# Reading a nanobody interface on a HEPN domain

An aspartate sits in a loop of small and hydrophobic residues, beside helices bearing aromatic rings and an arginine. This is the site our nanobody faces on a HEPN domain from Gammaproteobacteria. Every structure and binding outcome here is a prediction, with no measured affinity behind it.

Target sequence: MKDLLGDDVQQNDEVEAYLAEMDADTLSARARNLSYVMSIAPDAGFAMPHESFLVFTEARDAFVSGLYVATLMLAQAFIEHRLQILMDELGEHSVAKKGISAILKRLLVLRPQHAFILNRVDQMRAFRNPFTHLKPFDHPYTIGQLSLAKRVDPREILFRNARESLSIMYTVAVIEWHR

Starting nanobody: QVQLVESGGGLVQAGDSLRLSCAASGRTLSLGAMAWFRQAPGKEREFVAAIKLSSGSTYYADSVRGRFTISKDNAKNTVNLRMNSLKSEDTAIYYCAALSPLNAFFFFNDYAYDYWGQGTQVTVSS

Predicted starting complex, target first:
Amino acid sequence: MKDLLGDDVQQNDEVEAYLAEMDADTLSARARNLSYVMSIAPDAGFAMPHESFLVFTEARDAFVSGLYVATLMLAQAFIEHRLQILMDELGEHSVAKKGISAILKRLLVLRPQHAFILNRVDQMRAFRNPFTHLKPFDHPYTIGQLSLAKRVDPREILFRNARESLSIMYTVAVIEWHR
Amino acid sequence: QVQLVESGGGLVQAGDSLRLSCAASGRTLSLGAMAWFRQAPGKEREFVAAIKLSSGSTYYADSVRGRFTISKDNAKNTVNLRMNSLKSEDTAIYYCAALSPLNAFFFFNDYAYDYWGQGTQVTVSS
């Protein structure tokens, strides 16, 4: 048994030791993130397609692990799928095919009592867009420009927005949209 | 590392009552919810009832609401399903299942459950 340098390697002992050190180094942050997830989980339940469950749980697990860009992207994907399904449930089949901006606009008309959460969805979509669609350096929603404007470390801004996107995802999942 | 064992199944007549029990053993402190699912011959497995272990909140499929009651016995790490006013449509294999605390809110969805019992047969004759 030899590694890439010709040294004997026994059953990934060195790899496991390295992973254990990484686990120890990240434990405090992961515990903070898990505590937040537990605090926002509702005492409710919901049924969903299997693909939606996988996206939801990967968004959550990415957040716990500190993968905040992945959190933003996966939470947005779940929210878009849920609201698209909702448009179809409401008989708005044409709007369901037009994308998230059209869905949000229509849903603000149909369910104005939910305007607060719908506006938060739109804000998080705008924050997510530079990670999906490359923007100029000086675009106001890039992480660098937000950091300068808010006088806050870019990593802290990313964390706060990932945390918010997860909160929105849980809220969108359990809202009684049909009323 | 959780084992689930169902008991209490059997043959009964329509209108009768029956009580199923599910005993959990092993690392049961890692459980967030427990539920019953059932599968009739030729049909897909369907949700019956769930209980969130921390809150005690209970949930039921529409087809059994008002007739079935799920409850927990904290001292024995067991969950019970009391089935009243049984119908022939209730004939199925009943499975106990359990899921982790982080996934407790997915209790309607069988793919979310990590632990399954082997099932107990309930047969309701007319």

Numbering is sequential along each chain, rather than following an antibody scheme. Mutations are always in the nanobody, and each mutant is compared with the parent sequence, meaning the best design so far.

## 1. N109I

What happens when CDR3 takes the mutation N109I? Computed binding goes down, and the parent sequence stays. N109 hydrogen-bonds to the backbone of target F46 and M48, which an isoleucine side chain cannot do. That may matter, but the mutant cannot be placed reliably, so its contacts are unknown.

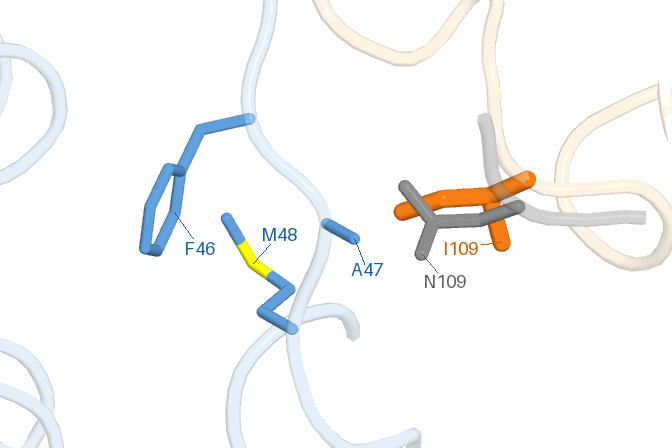
N109I is shown near target F46, A47 and M48, with the old side chain gray, the new one orange and target residues blue. Throughout, dashed lines are the polar contacts of just the one model drawn; the text counts only contacts that most of the models share.

## 2. Y59W/F108W/N109Q/Y111F

How does Y59W/F108W/N109Q/Y111F fare, spanning CDR2 and CDR3? The modelled interaction gets stronger, and this becomes the parent sequence.

W59 rests against target D43 and A44, which tyrosine only grazed. W108 adds target A47 to its contacts with G45 and F46. Q109 trades the hydrogen bond to target F46 for contact with A47 and M48, keeping its bond to the M48 backbone. F111 loses tyrosine's bond to that backbone but stays against target H50 and F53. Broader coverage of the loop plausibly helps, though no single mutation can take the credit.

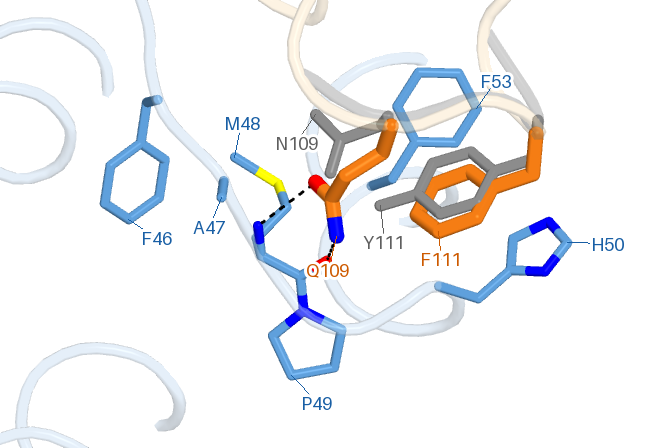
Y111F and N109Q are shown with target F46 through H50 and F53.

## 3. F111W

What does a larger ring do in F111W? Computed binding hardly moves, so F111 stays. Tryptophan keeps target H50 and F53 and reaches P49, while binder Q109 loses its packing against target M48. Gain and loss may cancel.

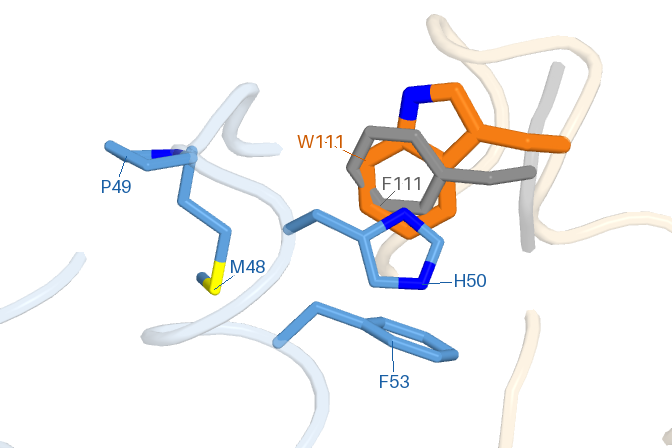
F111W is shown beside target M48, P49, H50 and F53.

## 4. F106Y

And adding a hydroxyl in CDR3, with F106Y? This is predicted to diminish binding sharply. F106 nestles among target M48, F53, F56 and T57, whereas the mutant finds no dependable placement. Perhaps this largely hydrophobic pocket offers a hydroxyl neither room nor a partner.

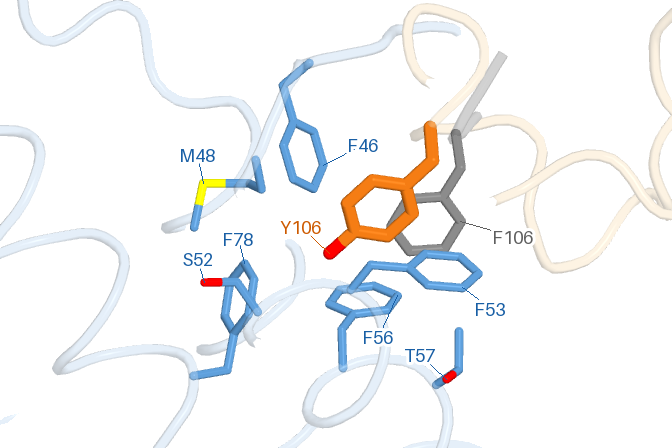
F106Y is shown among target residues including M48, F53, F56 and T57.

## 5. F111S

Where does F111S leave us? It comes out behind in the prediction. Serine scarcely reaches target H50 and F53, probably leaving bare what the ring covered. Binder Q109 picks up target F53 but loses packing against M48, and binder W108 loses target G45.

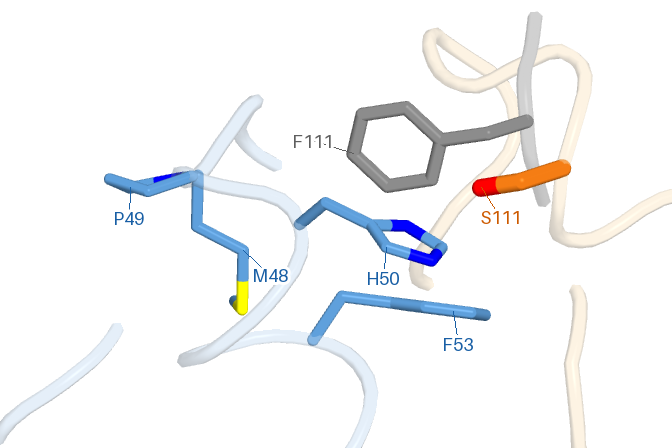
F111S is shown with target M48, P49, H50 and F53.

## 6. L102R

What about a charge in CDR3, through L102R? Computed binding goes down. Arginine keeps the backbone hydrogen bond and packing with target R60, and forms a salt bridge with D61. However, it gives up target L34 and brings positive charge close to R60, a repulsion that may outweigh the new bridge.

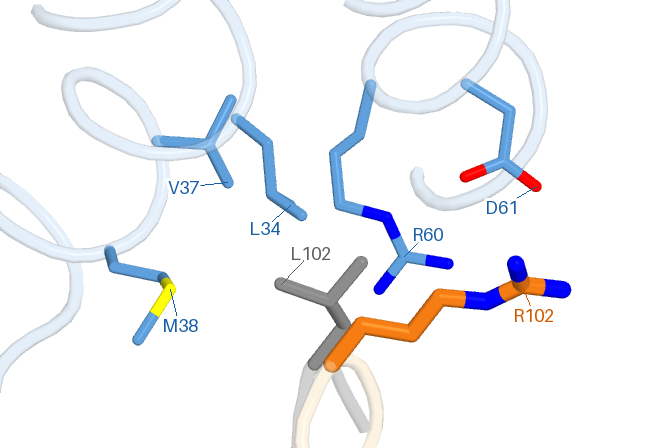
L102R is shown with target L34, V37, M38, R60 and D61.

## 7. K52L/F105M/Q109F

How does the hydrophobic trio K52L/F105M/Q109F compare? The modelled interaction gets weaker.

In CDR2, K52 makes a salt bridge with target D43 and hydrogen-bonds to the P42 and A44 backbone; leucine merely brushes D43. M105 exchanges target A44 and G45 for P42, F46 and Y170, keeping F56 but losing the backbone bond to F46. F109 abandons target A47 and M48 for H50 and F53, and binder F111 gains target L54. The lost polar contacts are plausible causes, but we cannot separate the mutations.

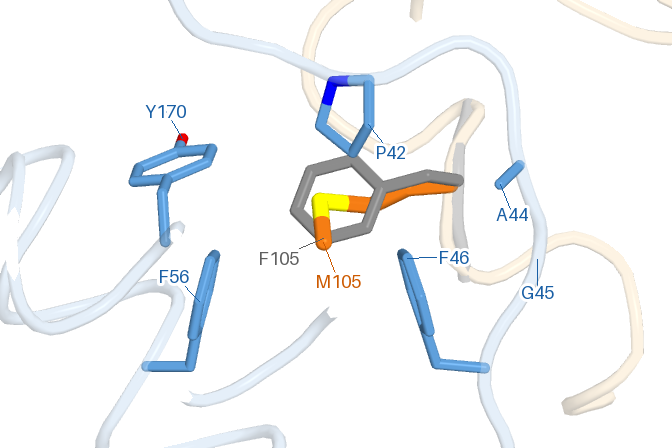
F105M is shown with target P42, A44, G45, F46, F56 and Y170.

## 8. W108L/Q109D/F111Y

What follows from W108L/Q109D/F111Y in CDR3? The combination is predicted to diminish binding. L108 retains target F46 but loses G45 and A47. D109 makes only faint contact with the loop and lacks glutamine's bond to the target M48 backbone. Y111 bonds there instead, still touching H50 and F53, but this apparently cannot offset the thinner loop coverage.

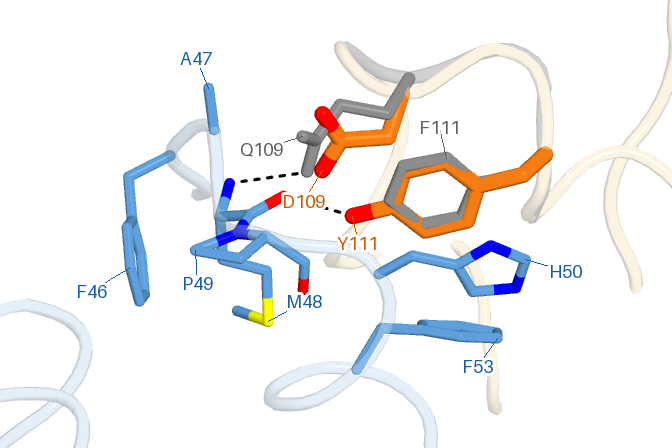
F111Y and Q109D are shown with target F46 through H50 and F53.

## 9. F105L

What if a CDR3 ring becomes a branched chain, in F105L? Computed binding goes up, and L105 joins the parent sequence. Leucine keeps target G45, F56 and the backbone-to-backbone bond with F46, while exchanging A44 for V174. An aliphatic side chain may simply fit this hydrophobic corner more comfortably.

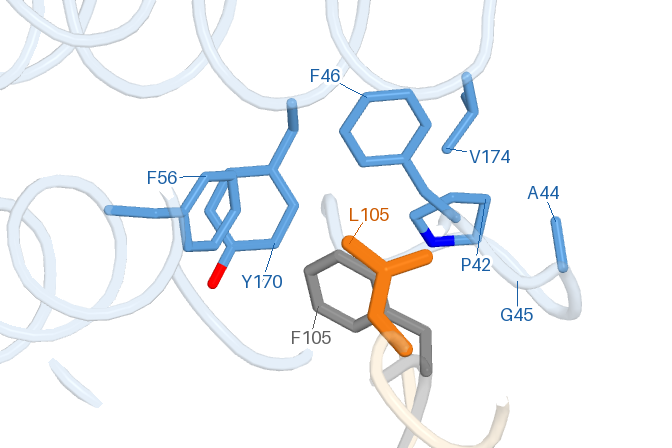
F105L is shown among target residues including A44, G45, F46, F56 and V174.

## 10. K52Y

How does K52Y do in CDR2? The mutant comes out behind in the prediction. Tyrosine lies against target D43 and keeps the bond to the A44 backbone, but the salt bridge and the bond to P42 disappear. Binder W59 also loses target A44, and binder W108 loses target A47. In this setting, the ring seems a poor exchange for lysine's contacts.

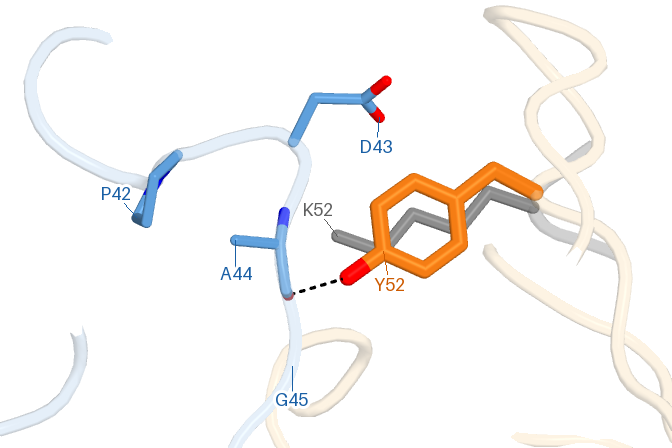
K52Y is shown beside target P42, D43, A44 and G45.

## 11. S54R

Does S54R, nearby in CDR2, make a difference? The modelled interaction is essentially unchanged, and S54 stays. Neither serine nor arginine makes lasting contact with the target, which probably explains the indifference.

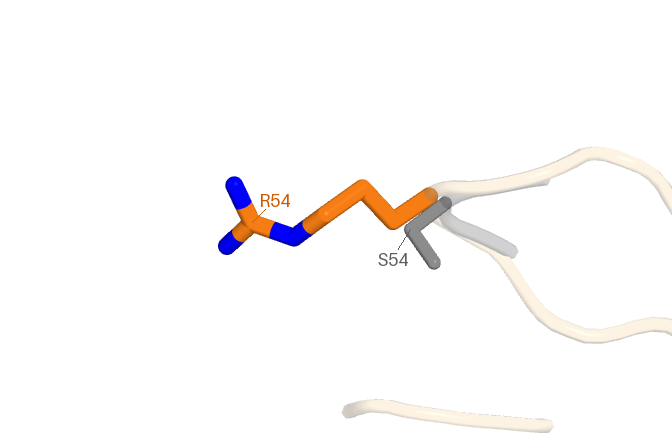
S54R is shown with no target residue close enough to draw.

## 12. K52R/S55A/F106S/F111S

What becomes of K52R/S55A/F106S/F111S? Computed binding drops steeply, and no trustworthy arrangement of the complex emerges. Arginine keeps the charge at 52, but alanine cannot make S55's hydrogen bond to target D43. The serines remove the rings that meet target F53 and its neighbours. Those rings are likely suspects, though the blame cannot be divided.

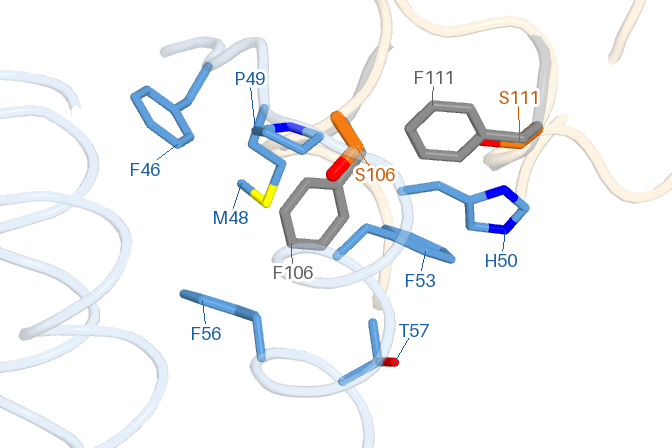
F106S and F111S, with the mutant laid onto the earlier design's pose, are shown near target M48, H50, F53, F56 and T57.

## 13. F106L

What does leucine do in F106L? The modelled interaction gets weaker. L106 touches target F46 and F53 but loses M48, F56 and T57. Next door, binder L105 gives up target G45, F56 and V174 while gaining P42. Hydrophobicity alone seems insufficient here without the ring's size and shape.

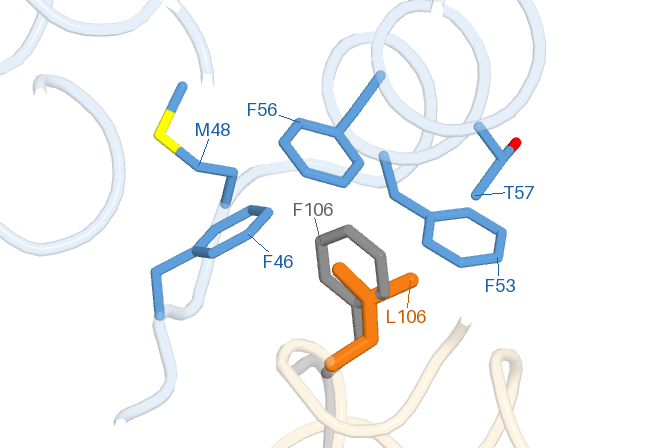
F106L is shown with target F46, M48, F53, F56 and T57.

## 14. K52Y/L102V/L105M

And the combination K52Y/L102V/L105M? It is predicted to boost binding, and becomes the parent sequence.

Y52 lacks the salt bridge, but now bonds to the backbone of both target P42 and A44 while lying against D43 and A44. V102 releases target L34 and keeps its contacts with R60. M105 trades target G45 and V174 for P42, F46 and Y170, preserving F56 and the F46 backbone bond. Binder P101 gains target M38, and binder W108 loses target A47 but bonds to the G45 backbone.

Both Y52 and M105 appeared earlier in mutants with weaker computed binding. Their value may depend on their neighbours, and we cannot say which mutation drives the gain.

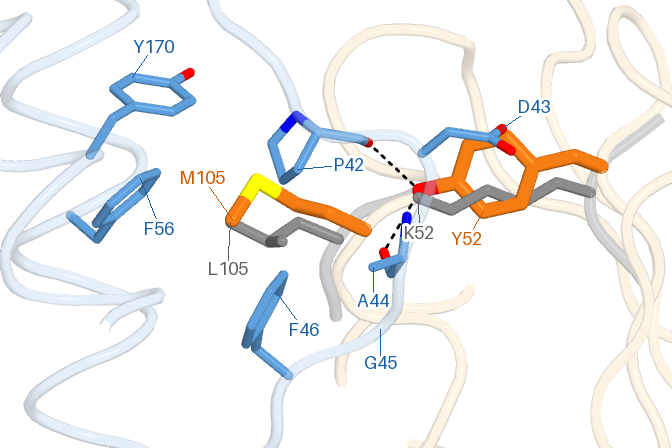
L105M and K52Y are shown with target P42 through F46, F56 and Y170.

## 15. F111L

How does F111L compare? It comes out far behind in the prediction. Leucine still touches target H50 and F53, and binder Q109 gains F53, so local contacts do not explain the drop. Over in CDR2, Y52 loses its bonds to target P42 and A44 and its packing against A44. The ring at 111 may help position the whole nanobody.

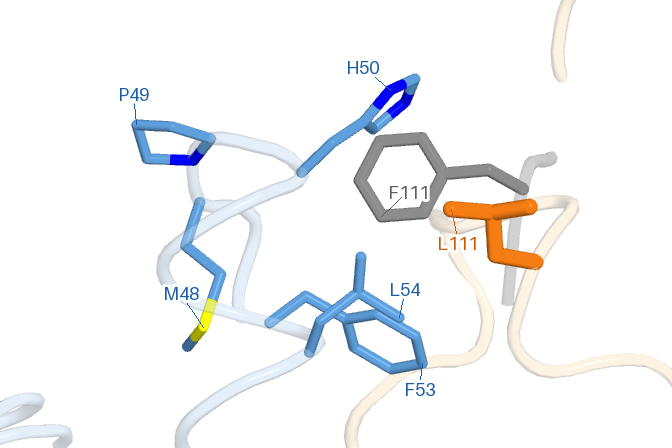
F111L is shown with target M48, P49, H50, F53 and L54.

## 16. F106A

What happens with just a methyl group, in F106A? Computed binding goes down sharply. Alanine retains only target F53, presumably leaving the pocket mostly empty, although binder N103 also reaches F53. The disturbance extends to CDR2, where Y52 loses its bond to target P42, and both Y52 and W59 lose packing against target A44.

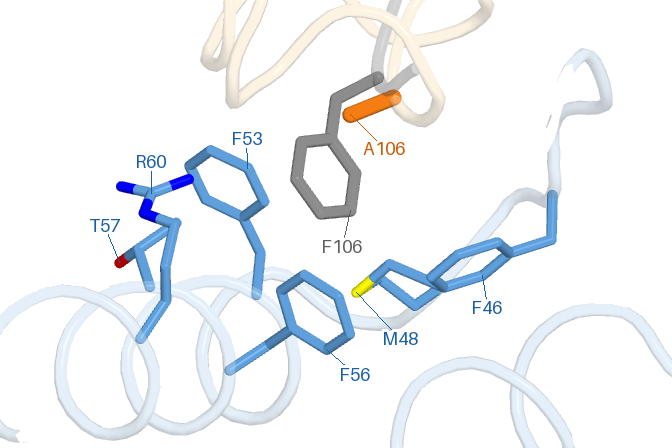
F106A is shown among target residues including M48, F53, F56 and T57.

## What this target wants

The best design is mutant 14, carrying K52Y/Y59W/L102V/F105M/F108W/N109Q/Y111F relative to the start. Its predicted binding is far stronger, and its interface is modelled with confidence.

Final nanobody: QVQLVESGGGLVQAGDSLRLSCAASGRTLSLGAMAWFRQAPGKEREFVAAIYLSSGSTWYADSVRGRFTISKDNAKNTVNLRMNSLKSEDTAIYYCAALSPVNAMFFWQDFAYDYWGQGTQVTVSS

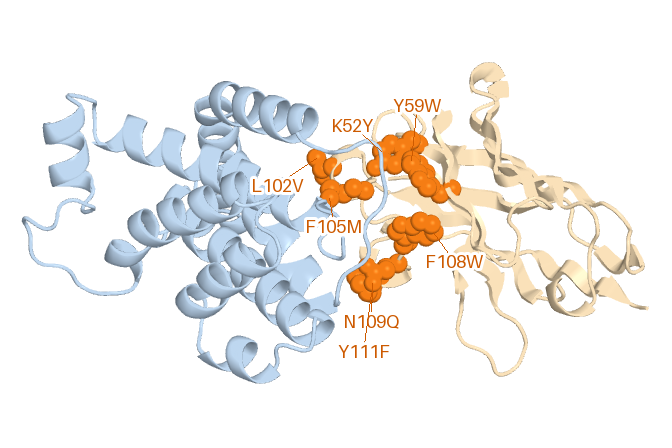
The final complex is shown with the target pale blue, the binder pale orange and side chains that differ from the start as orange spheres.

The predictions favor aromatic rings against the target's helices. Binder position 106 wants phenylalanine among target M48, F53, F56 and T57, while 111 wants phenylalanine or tryptophan against target H50 and F53. Beside target F56, binder 105 suits leucine or, in the final combination, methionine, with its backbone bonded to target F46.

Along the target loop, the favored design combines tryptophans at binder 59 and 108 with a glutamine at 109 that bonds to the backbone. Binder S55 and S57 hydrogen-bond to target D43, and 52 bonds to the neighbouring backbone through lysine or, in suitable company, tyrosine. Binder V102 and N103 meet target R60.

The predictions argue against shrinking the side chain at 106 or 111, adding a hydroxyl at 106, using isoleucine at 109, or placing arginine at 102 beside the target's own arginine.